Scientist: The target is an archaeal ferredoxin family protein: MDTTQSDSGPEPTFMGVPREKIPWWPRIDQDKCDGCAGEYDCFKFCPHRVYRKRTDPPKIEVENRYNCVVFCQACRKMCPRDAISFPDKAEILQVIKAARTASGV

The starting binder is a nanobody, numbered sequentially along its chain: EVQLVESGGGLVQPGGSLTLSCAASGSTSNIEVMAWYRQAPGKKRELVAGIIKDGTAMYMDSVKGRFTISRDNAKNSVYLQMNSLRAEDTAVYYCAAIYIGYHHIAMYWGQGTLVTVSS

Modelled complex:
Amino acid sequence: MDTTQSDSGPEPTFMGVPREKIPWWPRIDQDKCDGCAGEYDCFKFCPHRVYRKRTDPPKIEVENRYNCVVFCQACRKMCPRDAISFPDKAEILQVIKAARTASGV
Amino acid sequence: EVQLVESGGGLVQPGGSLTLSCAASGSTSNIEVMAWYRQAPGKKRELVAGIIKDGTAMYMDSVKGRFTISRDNAKNSVYLQMNSLRAEDTAVYYCAAIYIGYHHIAMYWGQGTLVTVSS
């Protein structure tokens, strides 16, 4: 089997920690988001199908949060409403440490 | 592509100190995490310490308080100051870099540097 970036199945890991234990995905301020007036720039930009469009009213939603690459935040600059934020990277490192400690690795 | 070259390993007595260095070259602008791993004979490679681009560091409990990781982004280098060394710290130490690109994550490894702690 050709093992590419679709290696996000039940065993994908980051620094030895299962991806689903790492709370890294875009956080959307729905009060600011207007779907880019129907343009959905972040949806068009992200190649990992993280986002889903909503059309009435136009908004963006996170559909596949674990498809978001840990520590990637490139889509943030694509939002003209500044509605996209990400968790603090230092907090994510502590989550990773805690998960590795609990598994004994 | 990223290449990593470690240096600084050697023989030291218990309680001694060593500084490990690792220089990254190649496509270094997207290296978000640099880390040190180690592998003792017959054991699995284990994480020792990591550091992100902003300088925030994380240490596994076995080394916390004895080891200090630091990073020089201008030189694309990471360092591990190892103090109060113990026999159980004997291992090959590997530098690792986690490249985080728009389309992919990649992990790069150095060739390793041997640290022997022995009386």
């Amino acid at each position: 089997m050709d093992t590419t970036q679709s290696d996000s199945g039940p065993e994908p890991t980051f620094m030895g920690v299962p991806r689903e234990k790492i709370p890294w995905w875009p956080r959307i301020d729905q009060d600011k988001c207007d779907g880019c007036a129907g343009e959905y720039d972040c949806f068009k930009f992200c190649p990992h199908r993280v986002y889903r469009k909503r059309t009435d009213p136009p908004k963006i939603e996170v559909e596949n949060r674990y498809n978001c690459v840990v520590f990637c935040q490139a889509c943030r600059k694509m939002c003209p409403r500044d509605a996209i934020s990400f968790p603090d990277k230092a907090e994510i490192l502590q989550v990773i440490k805690a998960a590795r400690t609990a598994s004994g690795v | 592509e990223v290449q990593l070259v470690e240096s600084g390993g050697g023989l030291v007595q218990p309680g001694g100190s060593l500084t490990l260095s690792c220089a990254a070259s190649g496509s270094t602008s997207n290296i978000e995490v640099m880390a040190w791993y180690r592998q003792a004979p017959g054991k699995k490679r284990e994480l020792v310490a990591g550091i992100i681009k902003d300088g925030t560091a994380m240490y596994m409990d076995s080394v916390k308080g004895r080891f200090t990781i630091s990073r020089d982004n201008a030189k694309n280098s990471v360092y591990l100051q190892m103090n109060s060394l113990r026999a159980e710290d004997t291992a090959v130490y590997y530098c690792a870099a986690i490249y985080i690109g728009y389309h992919h994550i990649a992990m790069y490894w150095g060739q390793g540097t041997l640290v022997t702690v022995s009386s």

Colleague: Every structure, gain, loss and tie we discuss is a computational estimate rather than a measurement.

Scientist: I'm considering ordering M58D+Y102M. Binder Met58 rests against target Lys97, while binder Tyr102 lies on target Phe45 and Pro47 and hydrogen-bonds to Phe45 and His48. Is it better or worse than the start?

Colleague: Far worse; predicted binding drops, and no reliable pose emerges. Aspartate could complement the lysine's charge but may sacrifice packing along its hydrocarbon stem. This pair alone can't assign blame.

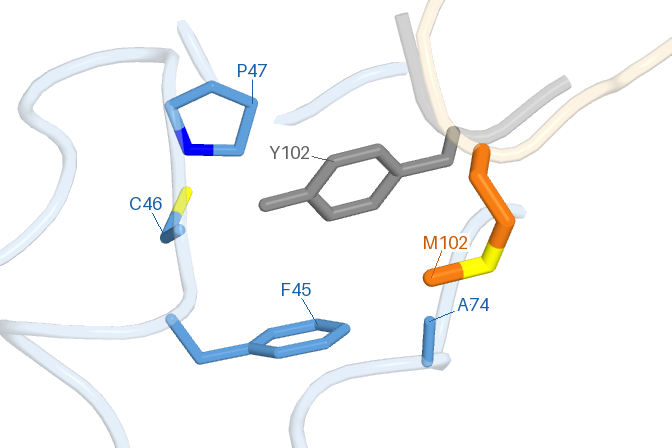
Y102M overlaid on the earlier pose near target Phe45 and Pro47, with the old side chain gray, the new orange and target residues blue. In every panel, a dashed line is a polar contact in that particular model; the description keeps to bonds found in a majority of the models.

Scientist: Binder Ile52, in CDR2, sits against Lys89 and Leu93 on a target helix. Can I52R out-bind the parent sequence, our best so far?

Colleague: No, it's predicted to fall far short, without a convincing docked structure. Arginine probably suffers from bringing positive charge to a greasy contact beside a lysine.

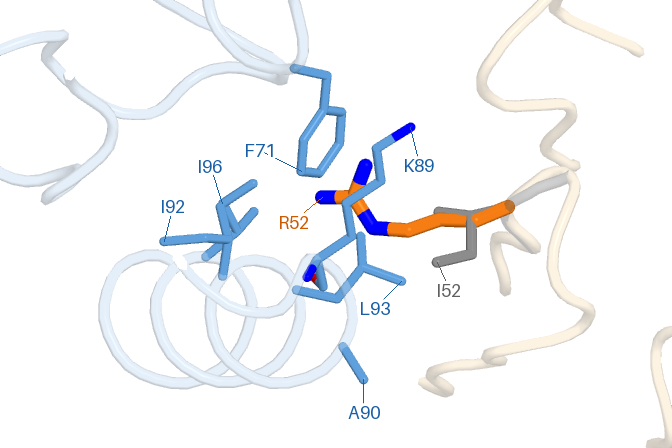
I52R overlaid on the earlier pose, near target Lys89 and Leu93.

Scientist: Binder Met58 touches target Lys97, and Ile100 in CDR3 touches target Phe71 and Cys72. Does M58F+I100V impair binding?

Colleague: Yes, modelled binding is severely impaired, and the new contacts are uncertain. Both positions stay hydrophobic, so shape may matter, through either the rigid ring or the shorter valine.

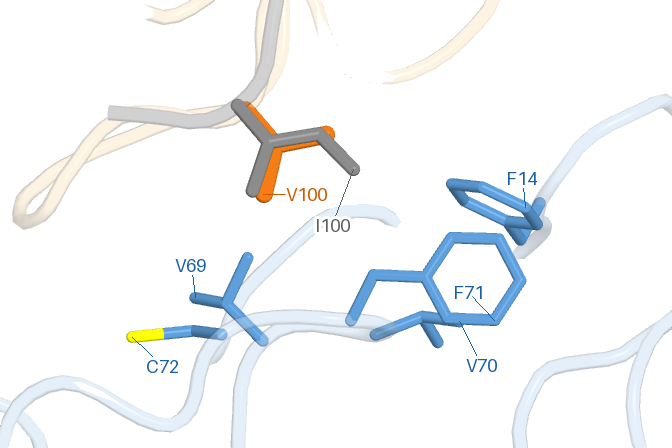
I100V beside target Phe14, Phe71 and Cys72.

Scientist: Binder Glu32, in CDR1, leans on target Phe71 and forms a salt bridge with target Lys89. Binder Ile100 shares that phenylalanine. After E32Y+I100Y, how well does it bind?

Colleague: Much less well, by prediction, with no dependable placement. Losing the charge pair could hurt, as could crowding two rings around target Phe71.

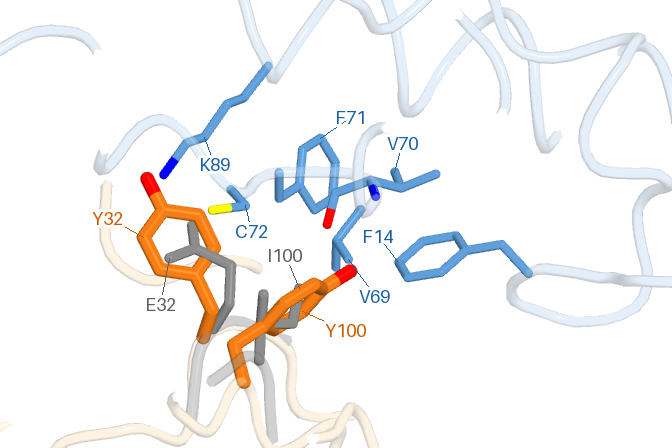
E32Y+I100Y overlaid on the earlier pose, near target Phe71, Cys72 and Lys89.

Scientist: Take Y102M alone, replacing the CDR3 ring that covers target Phe45 and Pro47. Tighter, looser or the same?

Colleague: About the same, as computed, so the parent sequence stays. Methionine keeps that packing and the backbone hydrogen bond to target His48, losing the apparently dispensable bond to target Phe45's backbone. That points to M58D as the likely problem in the first mutant.

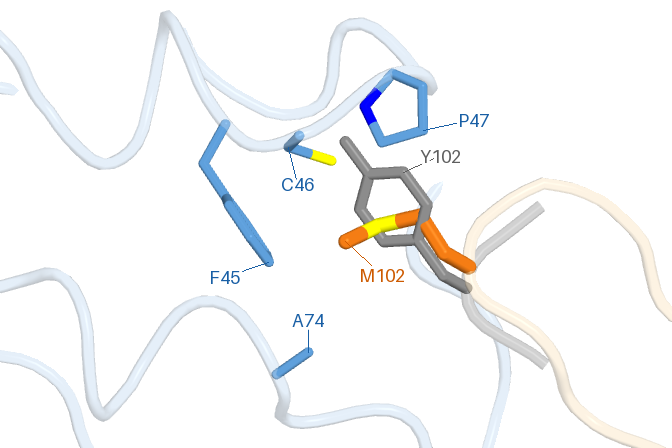
Y102M beside target Phe45, Cys46 and Pro47.

Scientist: Binder Met58 and Tyr59 both hold target Lys97, the tyrosine through a backbone hydrogen bond. Is M58Q+Y59Q enhancing, neutral or detrimental?

Colleague: Strongly detrimental to predicted affinity, leaving no trustworthy pose. Glutamine can offer the same backbone bond, so I suspect lost hydrophobic packing or altered loop support, though neither mutation is isolated.

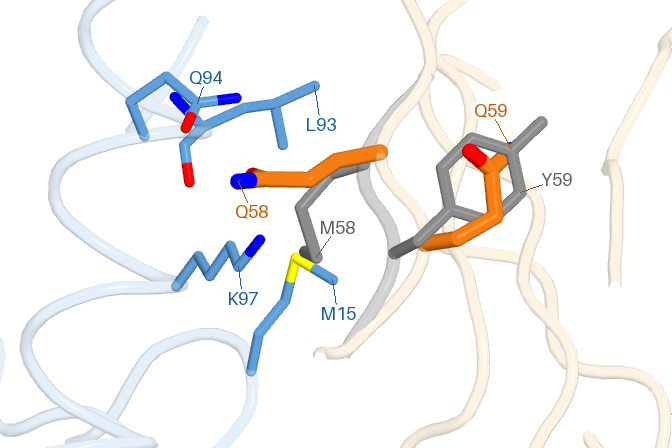
M58Q+Y59Q overlaid on the earlier pose, near target Leu93 and Lys97.

Scientist: Binder Ile98 nestles against target Phe14 and Met15, and binder Tyr102 against target Phe45 and Pro47. Would I98V+Y102T be a better or worse one to order?

Colleague: Much worse; expected binding drops and the binder can't be placed reliably. Both side chains shrink, which may leave two hydrophobic patches poorly covered.

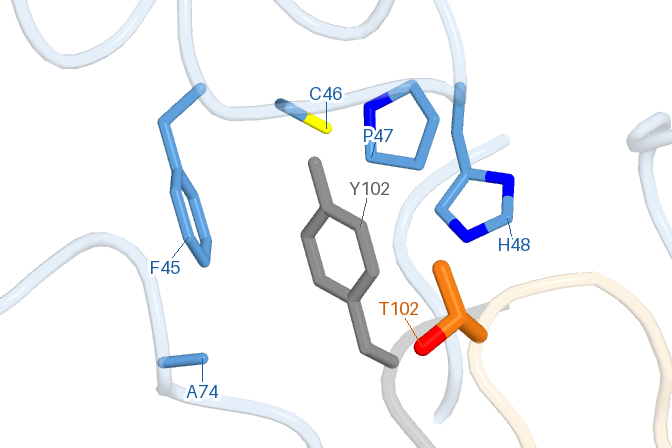
Y102T beside target Phe45, Pro47 and His48.

Scientist: Binder Ile52 meets target Lys89 and Leu93, while binder His103 meets target Pro47. Can I52N+H103F beat the parent sequence?

Colleague: No, it falls far short in the prediction, with no settled arrangement. Like arginine, asparagine may be too polar for position 52, but the phenylalanine could contribute too.

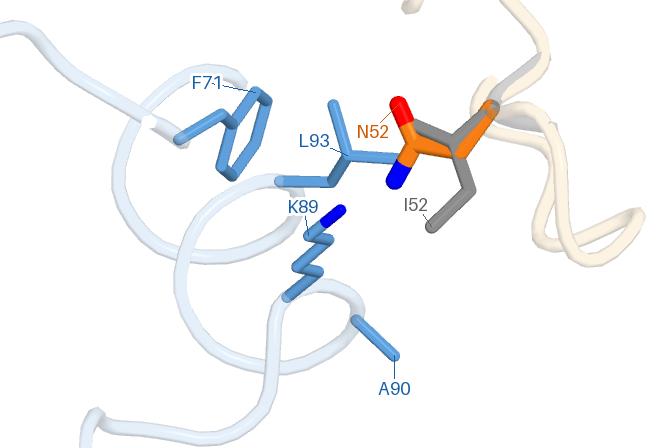
I52N overlaid on the earlier pose, near target Phe71, Lys89 and Leu93.

Scientist: Binder His104, in CDR3, makes no consistent contact with the target. Does H104G impair binding?

Colleague: No, it improves predicted binding and joins the parent sequence. Glycine only grazes target His48 and Val69, so contacts hardly explain the gain. Perhaps removing the side chain lets the loop settle more comfortably.

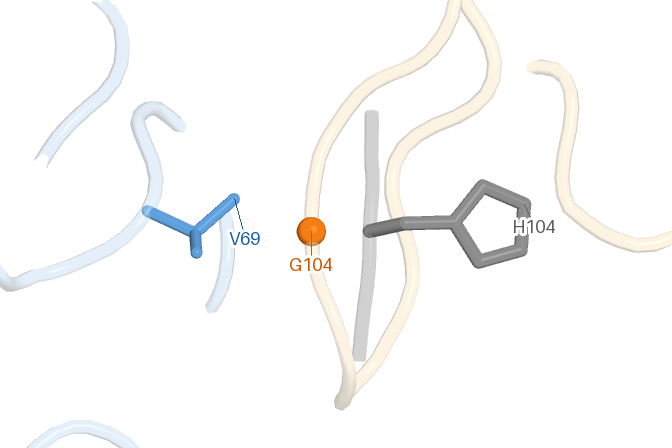
H104G beside target Val69.

Scientist: Binder Glu32 pairs with target Lys89, and binder Tyr102 covers target Phe45 and Pro47. How well does the new parent sequence bind after E32M+Y102L?

Colleague: It's expected to bind far less well, and its position is unresolved. Since position 102 tolerates methionine, the missing salt bridge is my first suspect, although branched leucine might fit differently.

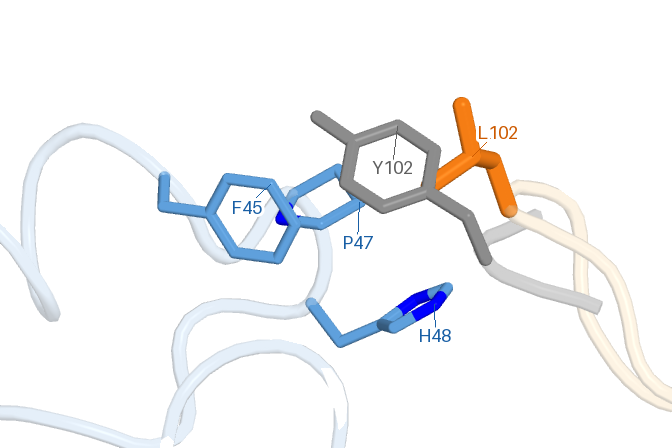
Y102L beside target Phe45, Pro47 and His48.

Scientist: E32L+Y59I replaces that same glutamate and the tyrosine whose backbone bonds to target Lys97. What's your verdict?

Colleague: Much looser, as modelled. Binder Ile59 keeps the backbone bond, but Leu32 loses the salt bridge and merely brushes the target loop from Val69 to Cys72. Binder Ile100 leaves target Phe14 and Phe71, and binder Tyr102 leaves target Phe45. New packing by binder Val33, Ile52 and Thr56 apparently can't compensate. The glutamate may help align the whole interface.

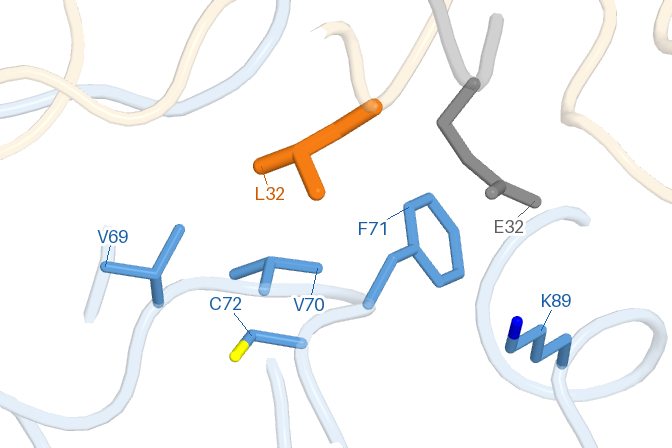
E32L beside target Val69, Phe71 and Lys89.

Scientist: How would you classify E32Y alone, at that contact with target Phe71 and Lys89?

Colleague: Heavily detrimental to computed binding, with no credible pose. This isolates position 32, and suggests that an aromatic ring is no substitute for a negative charge facing the lysine.

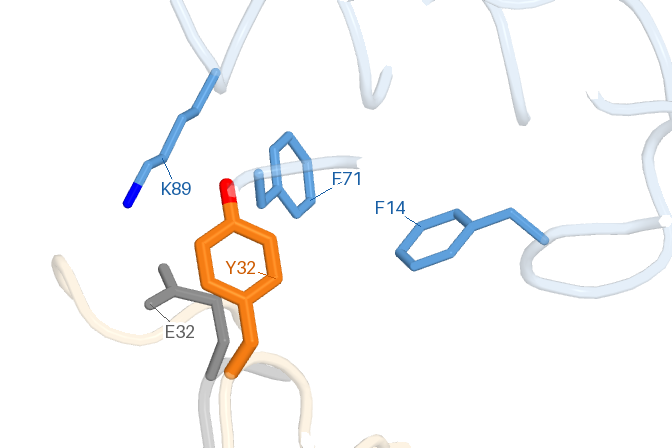
E32Y overlaid on the earlier pose, near target Phe14, Phe71 and Lys89.

Scientist: Binder Ile100 now contacts target Phe14, Val70, Phe71 and Cys72, and binder Ile105 contacts target Phe14 and Val69. If I order I100W+I105H, should I expect better or worse?

Colleague: Worse; predicted binding drops and the pose shifts. Binder His105 keeps the same partners, but Trp100 moves to target His48 and Val69. Binder Tyr102 loses target Phe45, while binder Ile52 gains target Phe71. Tryptophan may be too large for the original niche, though histidine could share the blame.

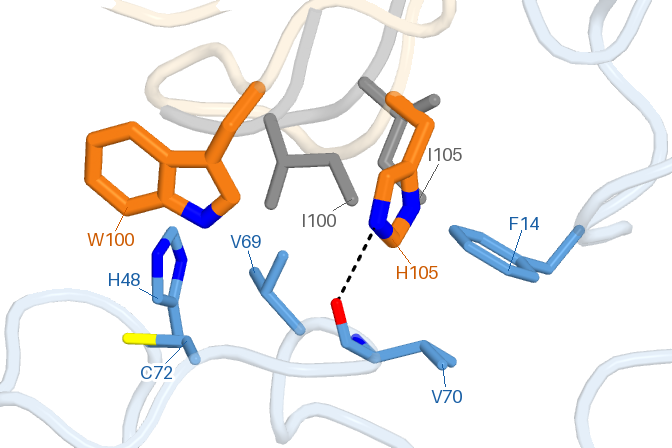
I100W+I105H near target Phe14, His48 and Val69, with the old binder overlaid on the new pose.

Scientist: I52M+I100T changes the isoleucine on target Lys89 and Leu93 and the one by target Phe14 and Phe71. Can it out-bind the parent sequence?

Colleague: No, it's a predicted tie and isn't kept. Binder Met52 retains its partners and adds target Phe71. Binder Thr100 holds both target phenylalanines but gives up Val70 and Cys72. Each mutation may be mild, or a gain may offset a loss.

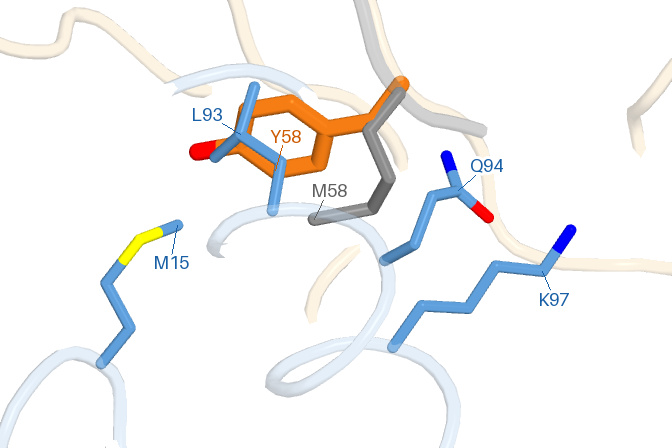
M58Y overlaid on the earlier pose, near target Leu93 and Lys97.

Scientist: Let's step back to M58Y+A106V, which comes just before that mutant, from the same parent sequence. Binder Met58 lies along target Leu93 and Lys97, and binder Ala106 has no steady partner. Does it impair binding?

Colleague: Yes, predicted binding is badly impaired, with no reliable pose. As with M58F, a rigid ring may fit poorly where flexible methionine follows the helix, but neither is tested alone. By contrast, I52M+I100T adds no rings and leaves modelled binding intact.

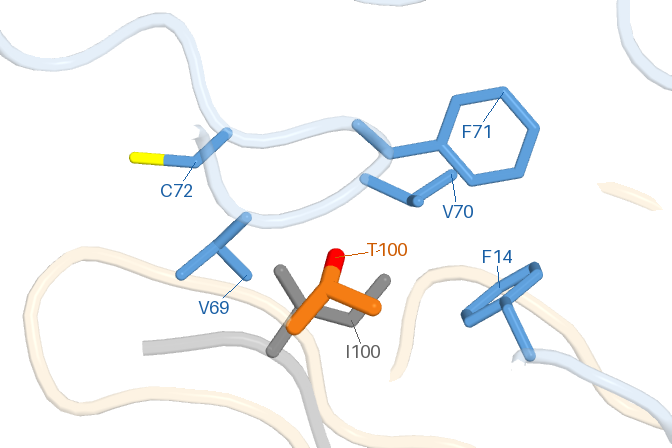
I100T beside target Phe14, Val70, Phe71 and Cys72.

Scientist: Binder His103 now only skims target Pro47 and His48, while binder Ile105 rests on target Phe14 and Val69. After H103T+I105W, how well does it bind?

Colleague: Better than before, by prediction, so both enter the parent sequence. Binder Thr103 stays peripheral, Trp105 covers target Phe14 and Val69, and framework Met60 picks up target Lys97. The broad indole plausibly buries more of that hydrophobic patch, but the two mutations' contributions aren't separated.

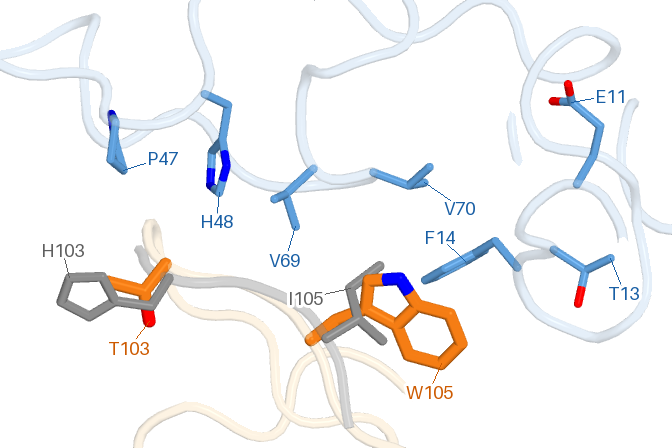
H103T+I105W beside target Phe14, Pro47, His48 and Val69.

Scientist: Binder Val33, in CDR1, tucks against target Met15 and Phe71, and binder Tyr59 makes its backbone bond to target Lys97. Is V33A+Y59N tighter, looser or the same?

Colleague: Far looser in the prediction, with no clear docking. Alanine may leave a hydrophobic gap. However, every mutant replacing Tyr59 fares badly, so its ring might also matter.

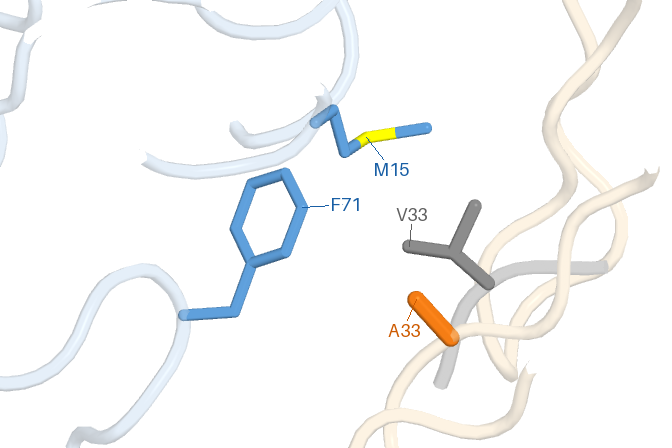
V33A beside target Met15 and Phe71.

Scientist: Neither Ala57 in CDR2 nor Ala106 in CDR3 touches the target consistently. Is A57P+A106T enhancing, neutral or detrimental?

Colleague: Enhancing, as computed, and both are carried forward. Binder Pro57 just reaches target Leu93 and Gln94, binder Thr106 brushes target Gln5, and binder Met60 loses target Lys97. Those contacts don't explain the gain. Proline might stiffen CDR2 in a useful shape, but either mutation could be responsible.

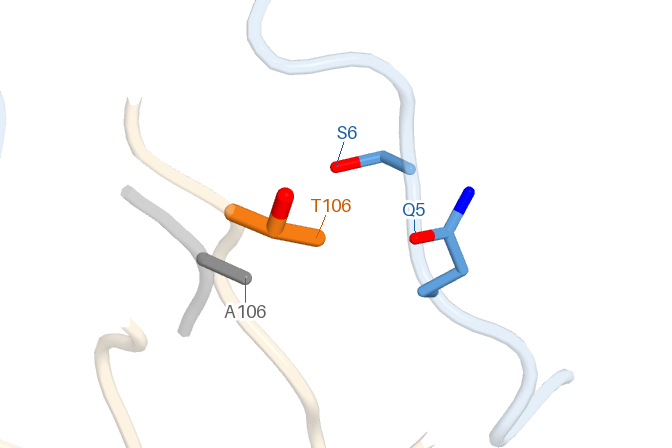
A106T beside target Gln5 and Ser6.

Scientist: Binder Ile100 sits among target Phe14, Phe71 and Cys72. I'm weighing I100Y alone: better or worse than the parent sequence?

Colleague: Far worse; modelled binding drops. Tyrosine trades those partners for target Val69. Binder Glu32 loses its packing against target Lys89, and binder Tyr102 leaves target Phe45, although binder Ile52 and Thr56 gain contacts. As with tryptophan, the ring probably doesn't fit and disturbs the surrounding interface.

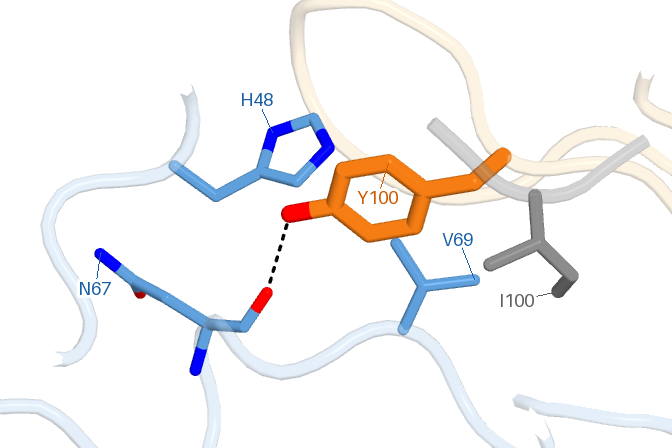
I100Y near target His48, Asn67 and Val69, with the old binder overlaid on the new pose.

Scientist: Which design comes out best overall?

Colleague: The one carrying A57P+H103T+H104G+I105W+A106T, predicted to bind far better than the start, with a confidently modelled interface: EVQLVESGGGLVQPGGSLTLSCAASGSTSNIEVMAWYRQAPGKKRELVAGIIKDGTPMYMDSVKGRFTISRDNAKNSVYLQMNSLRAEDTAVYYCAAIYIGYTGWTMYWGQGTLVTVSS

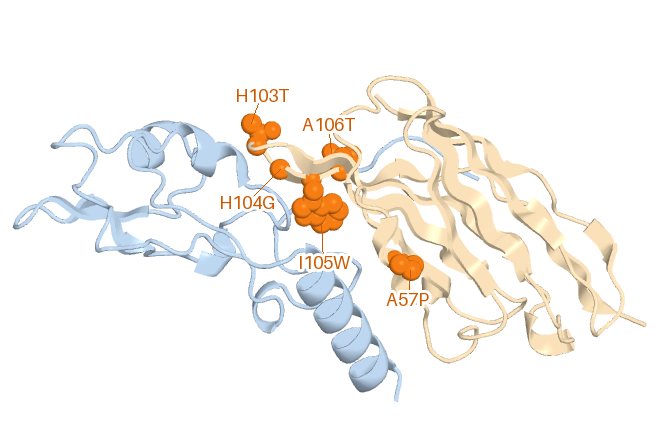
The whole final complex, with the target pale blue, the binder pale orange and side chains that differ from the start as orange spheres.

Scientist: So what does this target want from a binder?

Colleague: The predictions favor closely fitted hydrophobic side chains on its loops. Binder Val33, Ile98 and Ile100 cover the patch around target Phe14, Met15 and Phe71, with Trp105 extending across to target Val69. Binder position 102 accepts tyrosine or methionine against target Phe45 and Pro47, and glycine is preferred to histidine at binder position 104.

Along the target helix, they favor binder Glu32 opposite target Lys89, and nonpolar, nonaromatic residues at binder positions 52 and 58 against target Leu93 and the neighboring lysines. Target Lys97 also takes a backbone hydrogen bond from binder Tyr59 and a salt bridge from binder Asp61.

On the binder, they argue most directly against replacing Glu32 with an uncharged residue such as tyrosine, putting arginine at 52 or forcing a large ring into 100. Replacing Met58 or Tyr59 and trimming Val33 or Ile98 also look risky, though that evidence comes only from paired mutations.